Researcher: The target is CDP-alcohol phosphatidyltransferase from Alistipes.

Target sequence: MYTTAYNQFAKEIAHYITYHCDGVNEGFEIFHDGYIAFVNYEAEYREVRGGDSYCGMWEMASELVSERTTVEAVWDEKGNEYPEIAEALQILLN

Starting minibinder: DEEIKEFLRALYNVLKARSEIYQIEREEELSEEEEEEIEELEERLEEEIEELLEVFFSLDPEEQAEVIRLIEKYPGHHAEWLLRRLRQ

Co-folded model of the target and the binder:
Amino acid sequence: MYTTAYNQFAKEIAHYITYHCDGVNEGFEIFHDGYIAFVNYEAEYREVRGGDSYCGMWEMASELVSERTTVEAVWDEKGNEYPEIAEALQILLN
Amino acid sequence: DEEIKEFLRALYNVLKARSEIYQIEREEELSEEEEEEIEELEERLEEEIEELLEVFFSLDPEEQAEVIRLIEKYPGHHAEWLLRRLRQ
């Protein structure tokens, strides 16, 4: 319902995940318009046989099995909590 | 409570400084100006951390426990580096 008002905020969160999250449980913070979003990114990988067999080389590779982004909370600079914004961001990131 | 809100404001400033550094470091290759900006931001981050620690240790033990619970309420790795600094 109000999710379009936070599109840029969610876009910044997704951008951070794309370029900075490599681990299984990575928490980070994103600031937008005086708000701070506390975000957790979880990824699960499994080892699979991969690599380029044309050169006779085999490497263990990782395949992404699942990933989940959770917006844990949104605060402002005075410590007020905004669960309605956290919910909107969660919807946009699903 | 006013003392807890002062801590949360100091925490906000620390996290904001970290976020500004991360936004610049996301680039694969940094210009000389960006490297200088990161150094300046890192100095500011240390100043903000010192302020946060000063506010934290000005809290009484009950208030200290409350802010620790608030930090632990959110994802653990958000809290881990911070709790290490607060506990020395």

Structures and binding outcomes here are computed, not measured, and rest on how the interfaces of predicted complexes are rated.

What do binder substitutions Y12E and Y74F do?

Modeller: They underperform the start in silico and are dropped. Helix 1 trades an aromatic ring for an acid, and helix 3 loses a hydroxyl. Neither design has a reliable placement on the target, so contacts offer no explanation.

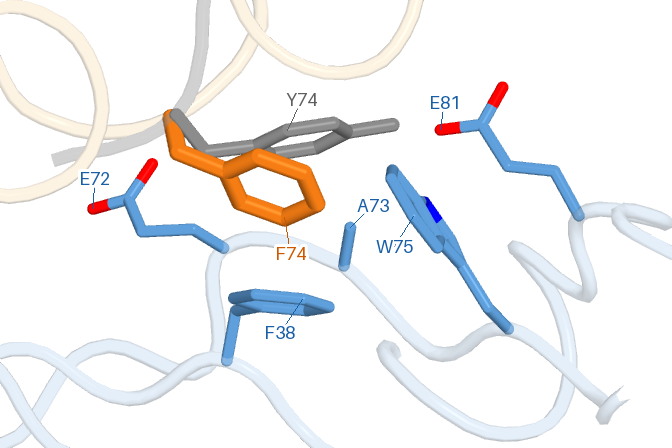
Y74F near target F38, E72, A73, W75 and E81, with the old side chain gray, the new orange and the target blue. In every panel, a dashed line is a polar contact in that particular model; a bond that most other predictions lack is treated as absent in the text.

Researcher: And R26A with H77D?

Modeller: The prediction is about level, so the start stays. Removing a positive charge from helix 1 and adding an acid to helix 4 leaves the docking uncertain.

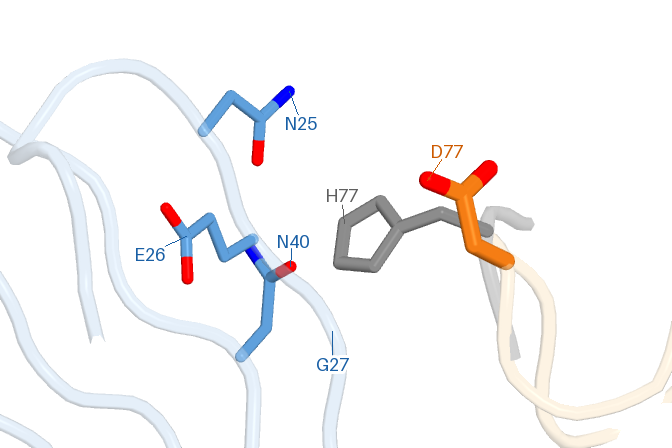
H77D near target N25, E26, G27 and N40.

Researcher: What about L15E and R26K?

Modeller: This pair underperforms and is discarded. Position 15 goes from hydrophobic to acidic while 26 stays positive, with no dependable contacts to interpret.

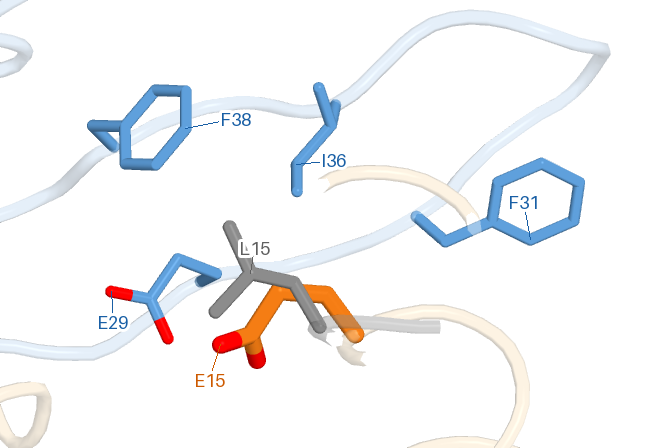
L15E beside target E29, F31, I36 and F38.

Researcher: How do R9Y, K16V and H77T fare?

Modeller: They also underperform, leaving the start as the working design. Helix 1 loses positive charges and helix 4 gains a small hydroxyl side chain, but placement remains unresolved.

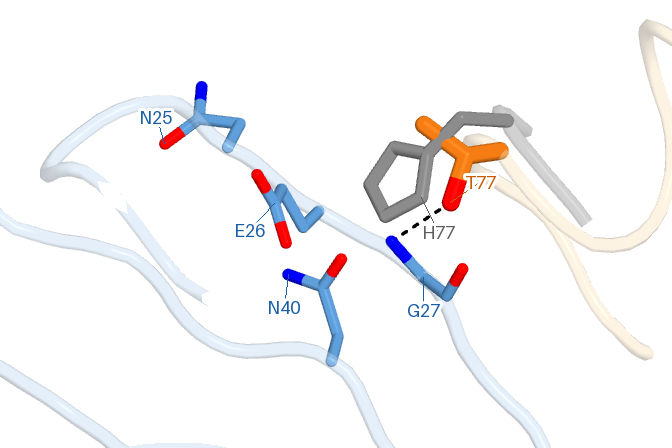
H77T near target N25, E26, G27 and N40.

Researcher: What happens with L8K and R9Q?

Modeller: They outperform the start by a wide margin in silico and form the new working design. The binder now docks convincingly. Its K8 lies against target W75 and G79 and forms a salt bridge with target E81, while its Q9 meets target K78. Lysine plausibly offers both a hydrocarbon stem for the ring and a charge for the acid, and losing arginine may ease repulsion from target K78. Neither substitution can be credited alone.

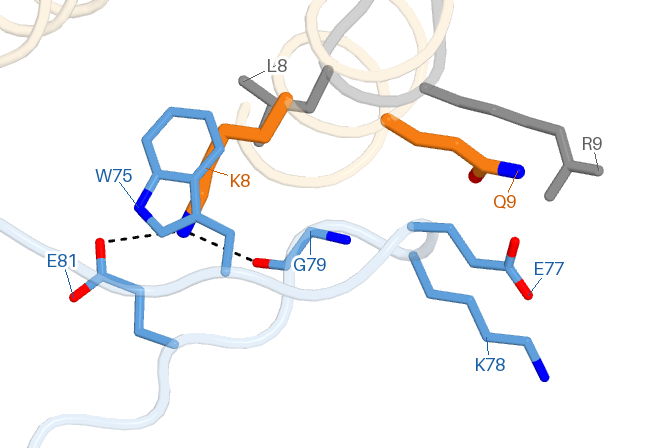
L8K and R9Q with target W75, K78, G79 and E81.

Researcher: And Y12D with K16T?

Modeller: They underperform heavily and are rejected. Binder Y12 had nestled among target F31, G34, I36, D76 and E77, with binder K16 also against F31; now the docking becomes uncertain. Aspartate probably covers that hydrophobic patch poorly and repels the neighbouring acids.

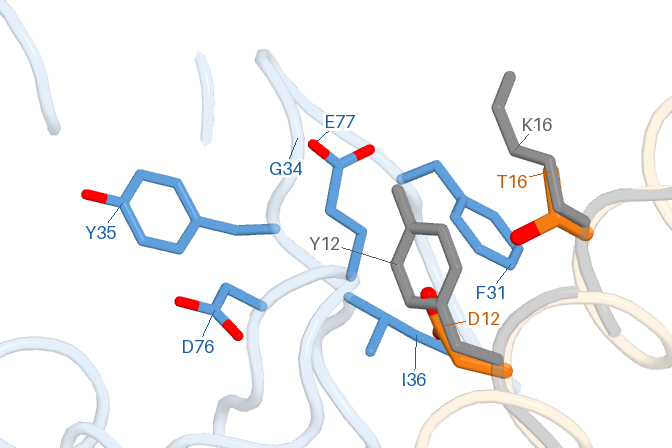
Y12D and K16T overlaid on the earlier pose, with target F31, I36, D76 and E77.

Researcher: What about K8Y and Y74K?

Modeller: This round underperforms by a large margin, so neither stays. Reliable placement is lost. Tyrosine at 8 cannot form the salt bridge to target E81, and lysine at 74 puts a charge where a ring had met target F38, E72, A73 and W75. Either could be responsible.

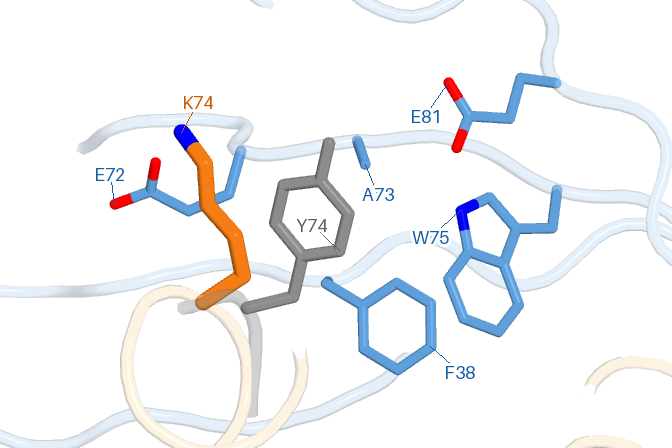
Y74K overlaid on the earlier pose, with target F38, E72, A73 and W75.

Researcher: How about L11E and L70K?

Modeller: The pair underperforms, and both leucines remain. Binder E11 still contacts target W75, but position 70 loses its faint touch on that ring. Although binder Y12 gains a hydrogen bond to the target G34 backbone, charges here may suit the tryptophan less than leucines do.

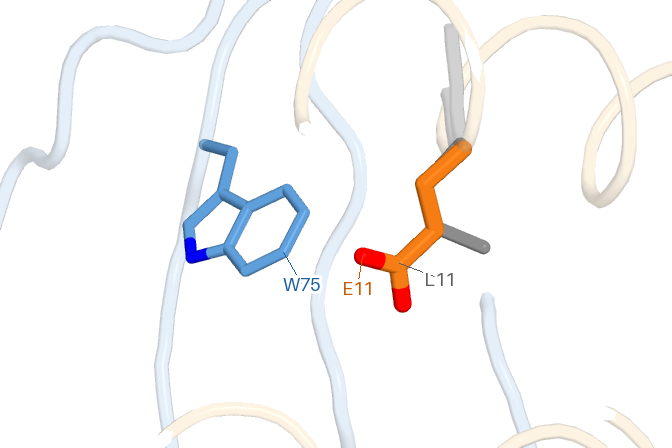
L11E beside target W75.

Researcher: What do P75M and H78S do?

Modeller: Together they outperform the working design and are carried forward. Methionine rests on target F38, as proline did. Serine keeps histidine's hydrogen bond to the target G27 backbone and sits against G27 instead of target F28. Binder Y12 gains a hydrogen bond to the target G34 backbone, and the binder K73 backbone gains one to target N40. A flexible side chain at 75 and a smaller one at 78 may let the binder seat better.

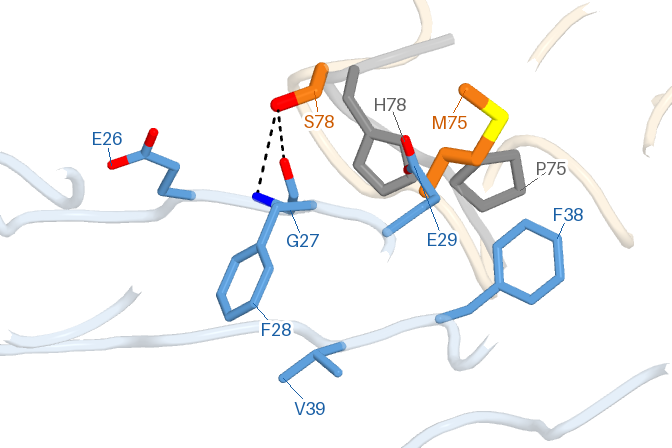
P75M and H78S with target G27, F28 and F38.

Researcher: And K5Q, Y74L and H77N?

Modeller: These outperform in silico and join the working design. Binder Q5 keeps lysine's contacts with target G79 and N80 and now hydrogen-bonds to the target K78 backbone. Binder N77 bonds to the backbone of target N25, a residue histidine only leaned on. Binder L74 retains target F38, E72 and W75 but gives up A73. Elsewhere, binder R18 forms a salt bridge with target E29, and binder L70 settles against target W75. Amides seem suited to the exposed backbone, though no substitution is isolated.

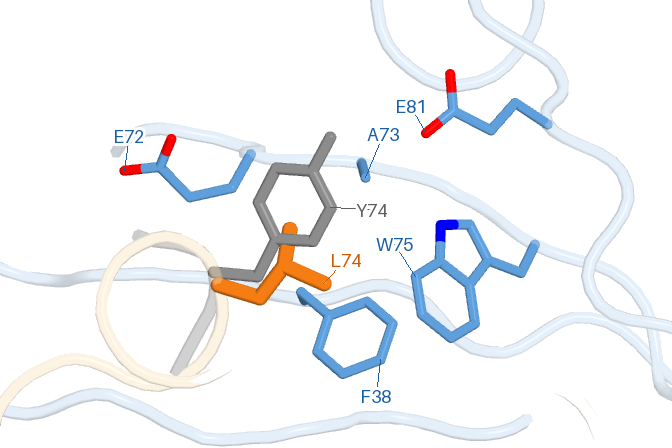
Y74L with target F38, E72, A73 and W75.

Researcher: What about E34D and E42R?

Modeller: They make little difference and are not kept. The shortened acid and the reversed charge both sit in helix 2, without consistent target contact before or after.

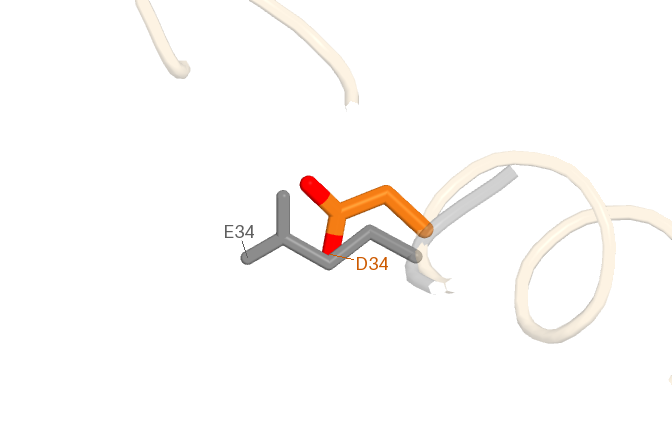
E34D, with no target residue close enough to draw.

Researcher: How do L11W, K73H and M75L fare?

Modeller: They underperform sharply and are dropped. Binder W11 reaches target F38 as well as W75, and binder L75 stays on F38, but histidine at 73 loses the salt bridge to target E72. Binder Y22 replaces R26 against target H20. The lost charge pair, or crowding by tryptophan, may outweigh the added contacts.

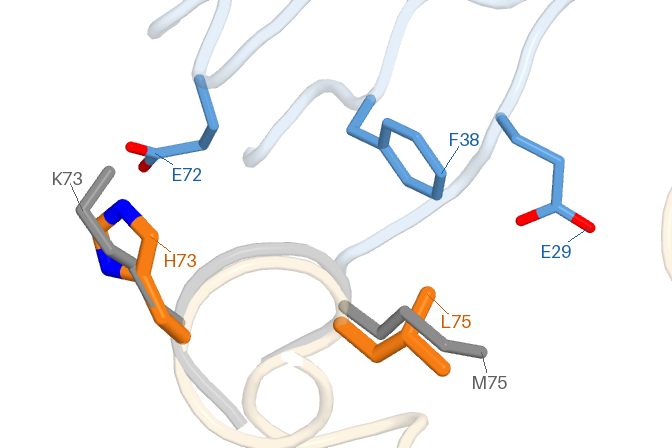
M75L and K73H with target E29, F38 and E72.

Researcher: And Y12M with N77K?

Modeller: The variant underperforms greatly and is set aside. Methionine contacts target I36, W75 and E77, but loses tyrosine's hold on target F31, D76 and the G34 backbone. Lysine merely grazes target N25, where asparagine had hydrogen-bonded. Binder Q5 and K8 also lose hydrogen bonds, and a new salt bridge from binder K16 to target E77 apparently cannot compensate.

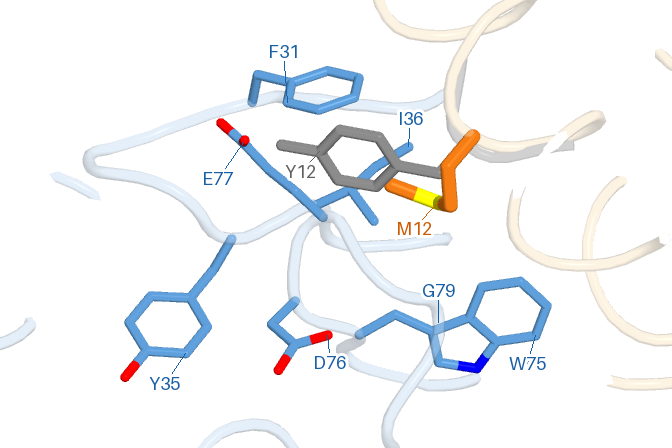
Y12M among target F31, I36, W75, D76 and E77.

Researcher: What happens with Q5M and R26H?

Modeller: They roughly match the working design, which stays unchanged. Methionine touches target G79 and N80 without glutamine's hydrogen bonds, and histidine meets target H20 as arginine did. Binder Y22 gains a hydrogen bond to that same H20, perhaps offsetting the loss.

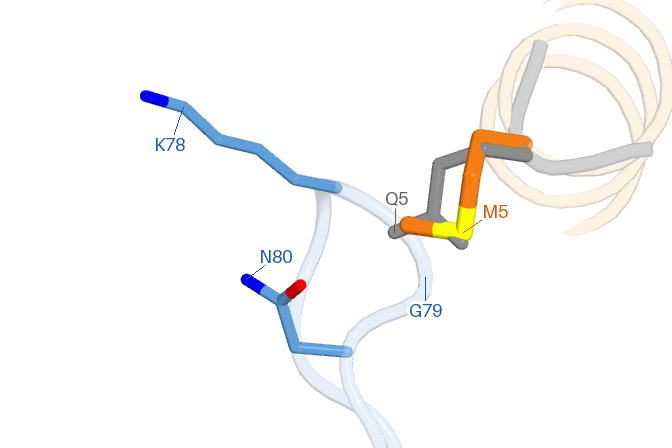
Q5M with target K78, G79 and N80.

Researcher: How about Q5Y, Q9Y and L70F?

Modeller: In silico they underperform severely, and none is kept. The glutamines had fitted against the target loop from K78 to N80; the tyrosines only brush target E77, K78 and N80. Binder F70 still meets target W75, but binder Y12 and N77 lose their bonds to the target backbone. The added bulk may shift the whole binder.

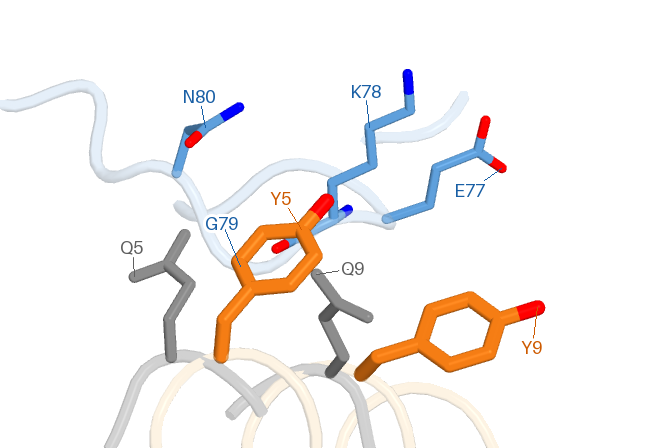
Q5Y and Q9Y with target E77, K78, G79 and N80.

Researcher: And K73T, L74Y and M75S?

Modeller: This round underperforms and is not adopted. Threonine loses the salt bridge to target E72, while tyrosine regains target A73. Serine leaves target F38 to hydrogen-bond with target E29, which loses its salt bridge to binder R18. Exchanging charge pairs and hydrophobic contact for hydrogen bonds looks like a poor trade here.

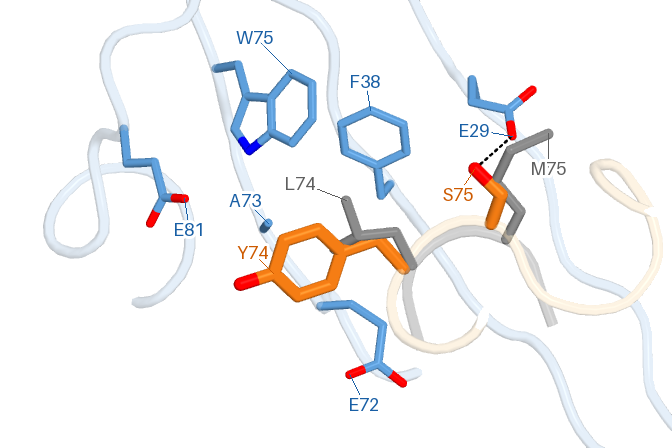
L74Y and M75S with target E29, F38, E72, A73 and W75.

Researcher: What do Y12E, L70V and N77S do?

Modeller: They underperform by a wide margin and are discarded. Glutamate touches target I36, W75 and E77 but loses target F31, D76 and the G34 backbone bond. Binder L15 and S19 also leave target F31. Valine keeps target W75, while serine scarcely reaches target N25. The tyrosine ring may help hold helix 1 over the hydrophobic patch.

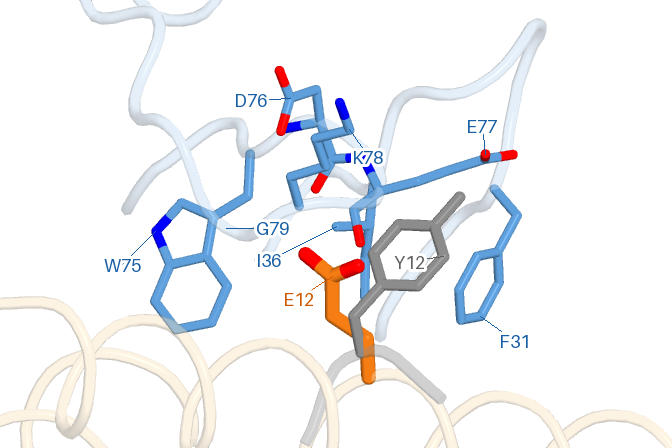
Y12E among target F31, I36, W75, D76 and E77.

Researcher: Which design is best overall?

Modeller: The one carrying K5Q, L8K, R9Q, Y74L, P75M, H77N and H78S. It far outperforms the start in silico, with a confidently predicted interface.

Final sequence: DEEIQEFKQALYNVLKARSEIYQIEREEELSEEEEEEIEELEERLEEEIEELLEVFFSLDPEEQAEVIRLIEKLMGNSAEWLLRRLRQ

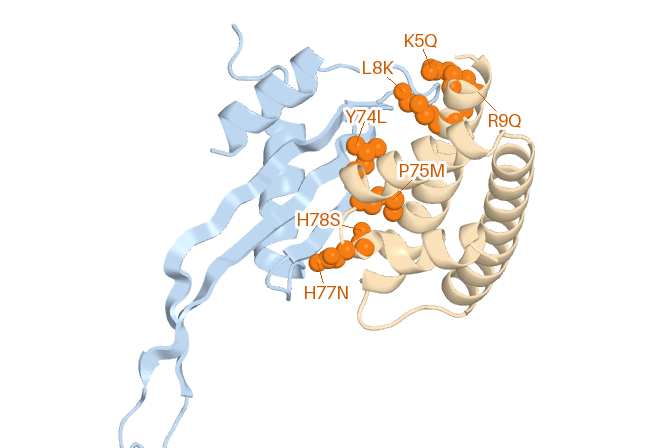
The final complex, with the target pale blue, the binder pale orange and side chains that differ from the start as orange spheres.

Researcher: What does this target want from a binder?

Modeller: The predictions favor hydrophobic cover for the target's strand residues F31, I36, F38 and W75. The binder supplies it with leucines at 11, 15, 70 and 74, methionine at 75, and tyrosine at 12, which also hydrogen-bonds to the target backbone.

Around that core, they favor lysine at binder position 8 against target W75 and G79, and positive charges at binder 18 and 73 facing target E29 and E72. Modest polar side chains suit the edges: binder Q5 and Q9 at the target's K78 loop, and binder N77 and S78 at the backbone of target N25 and G27.

They disfavor variants that replace binder Y12, put charges at 11, 70 or 74, crowd 5, 8, 9 or 11 with aromatic rings, or remove the charge at 73. Because substitutions come in groups, each single-position preference remains an inference.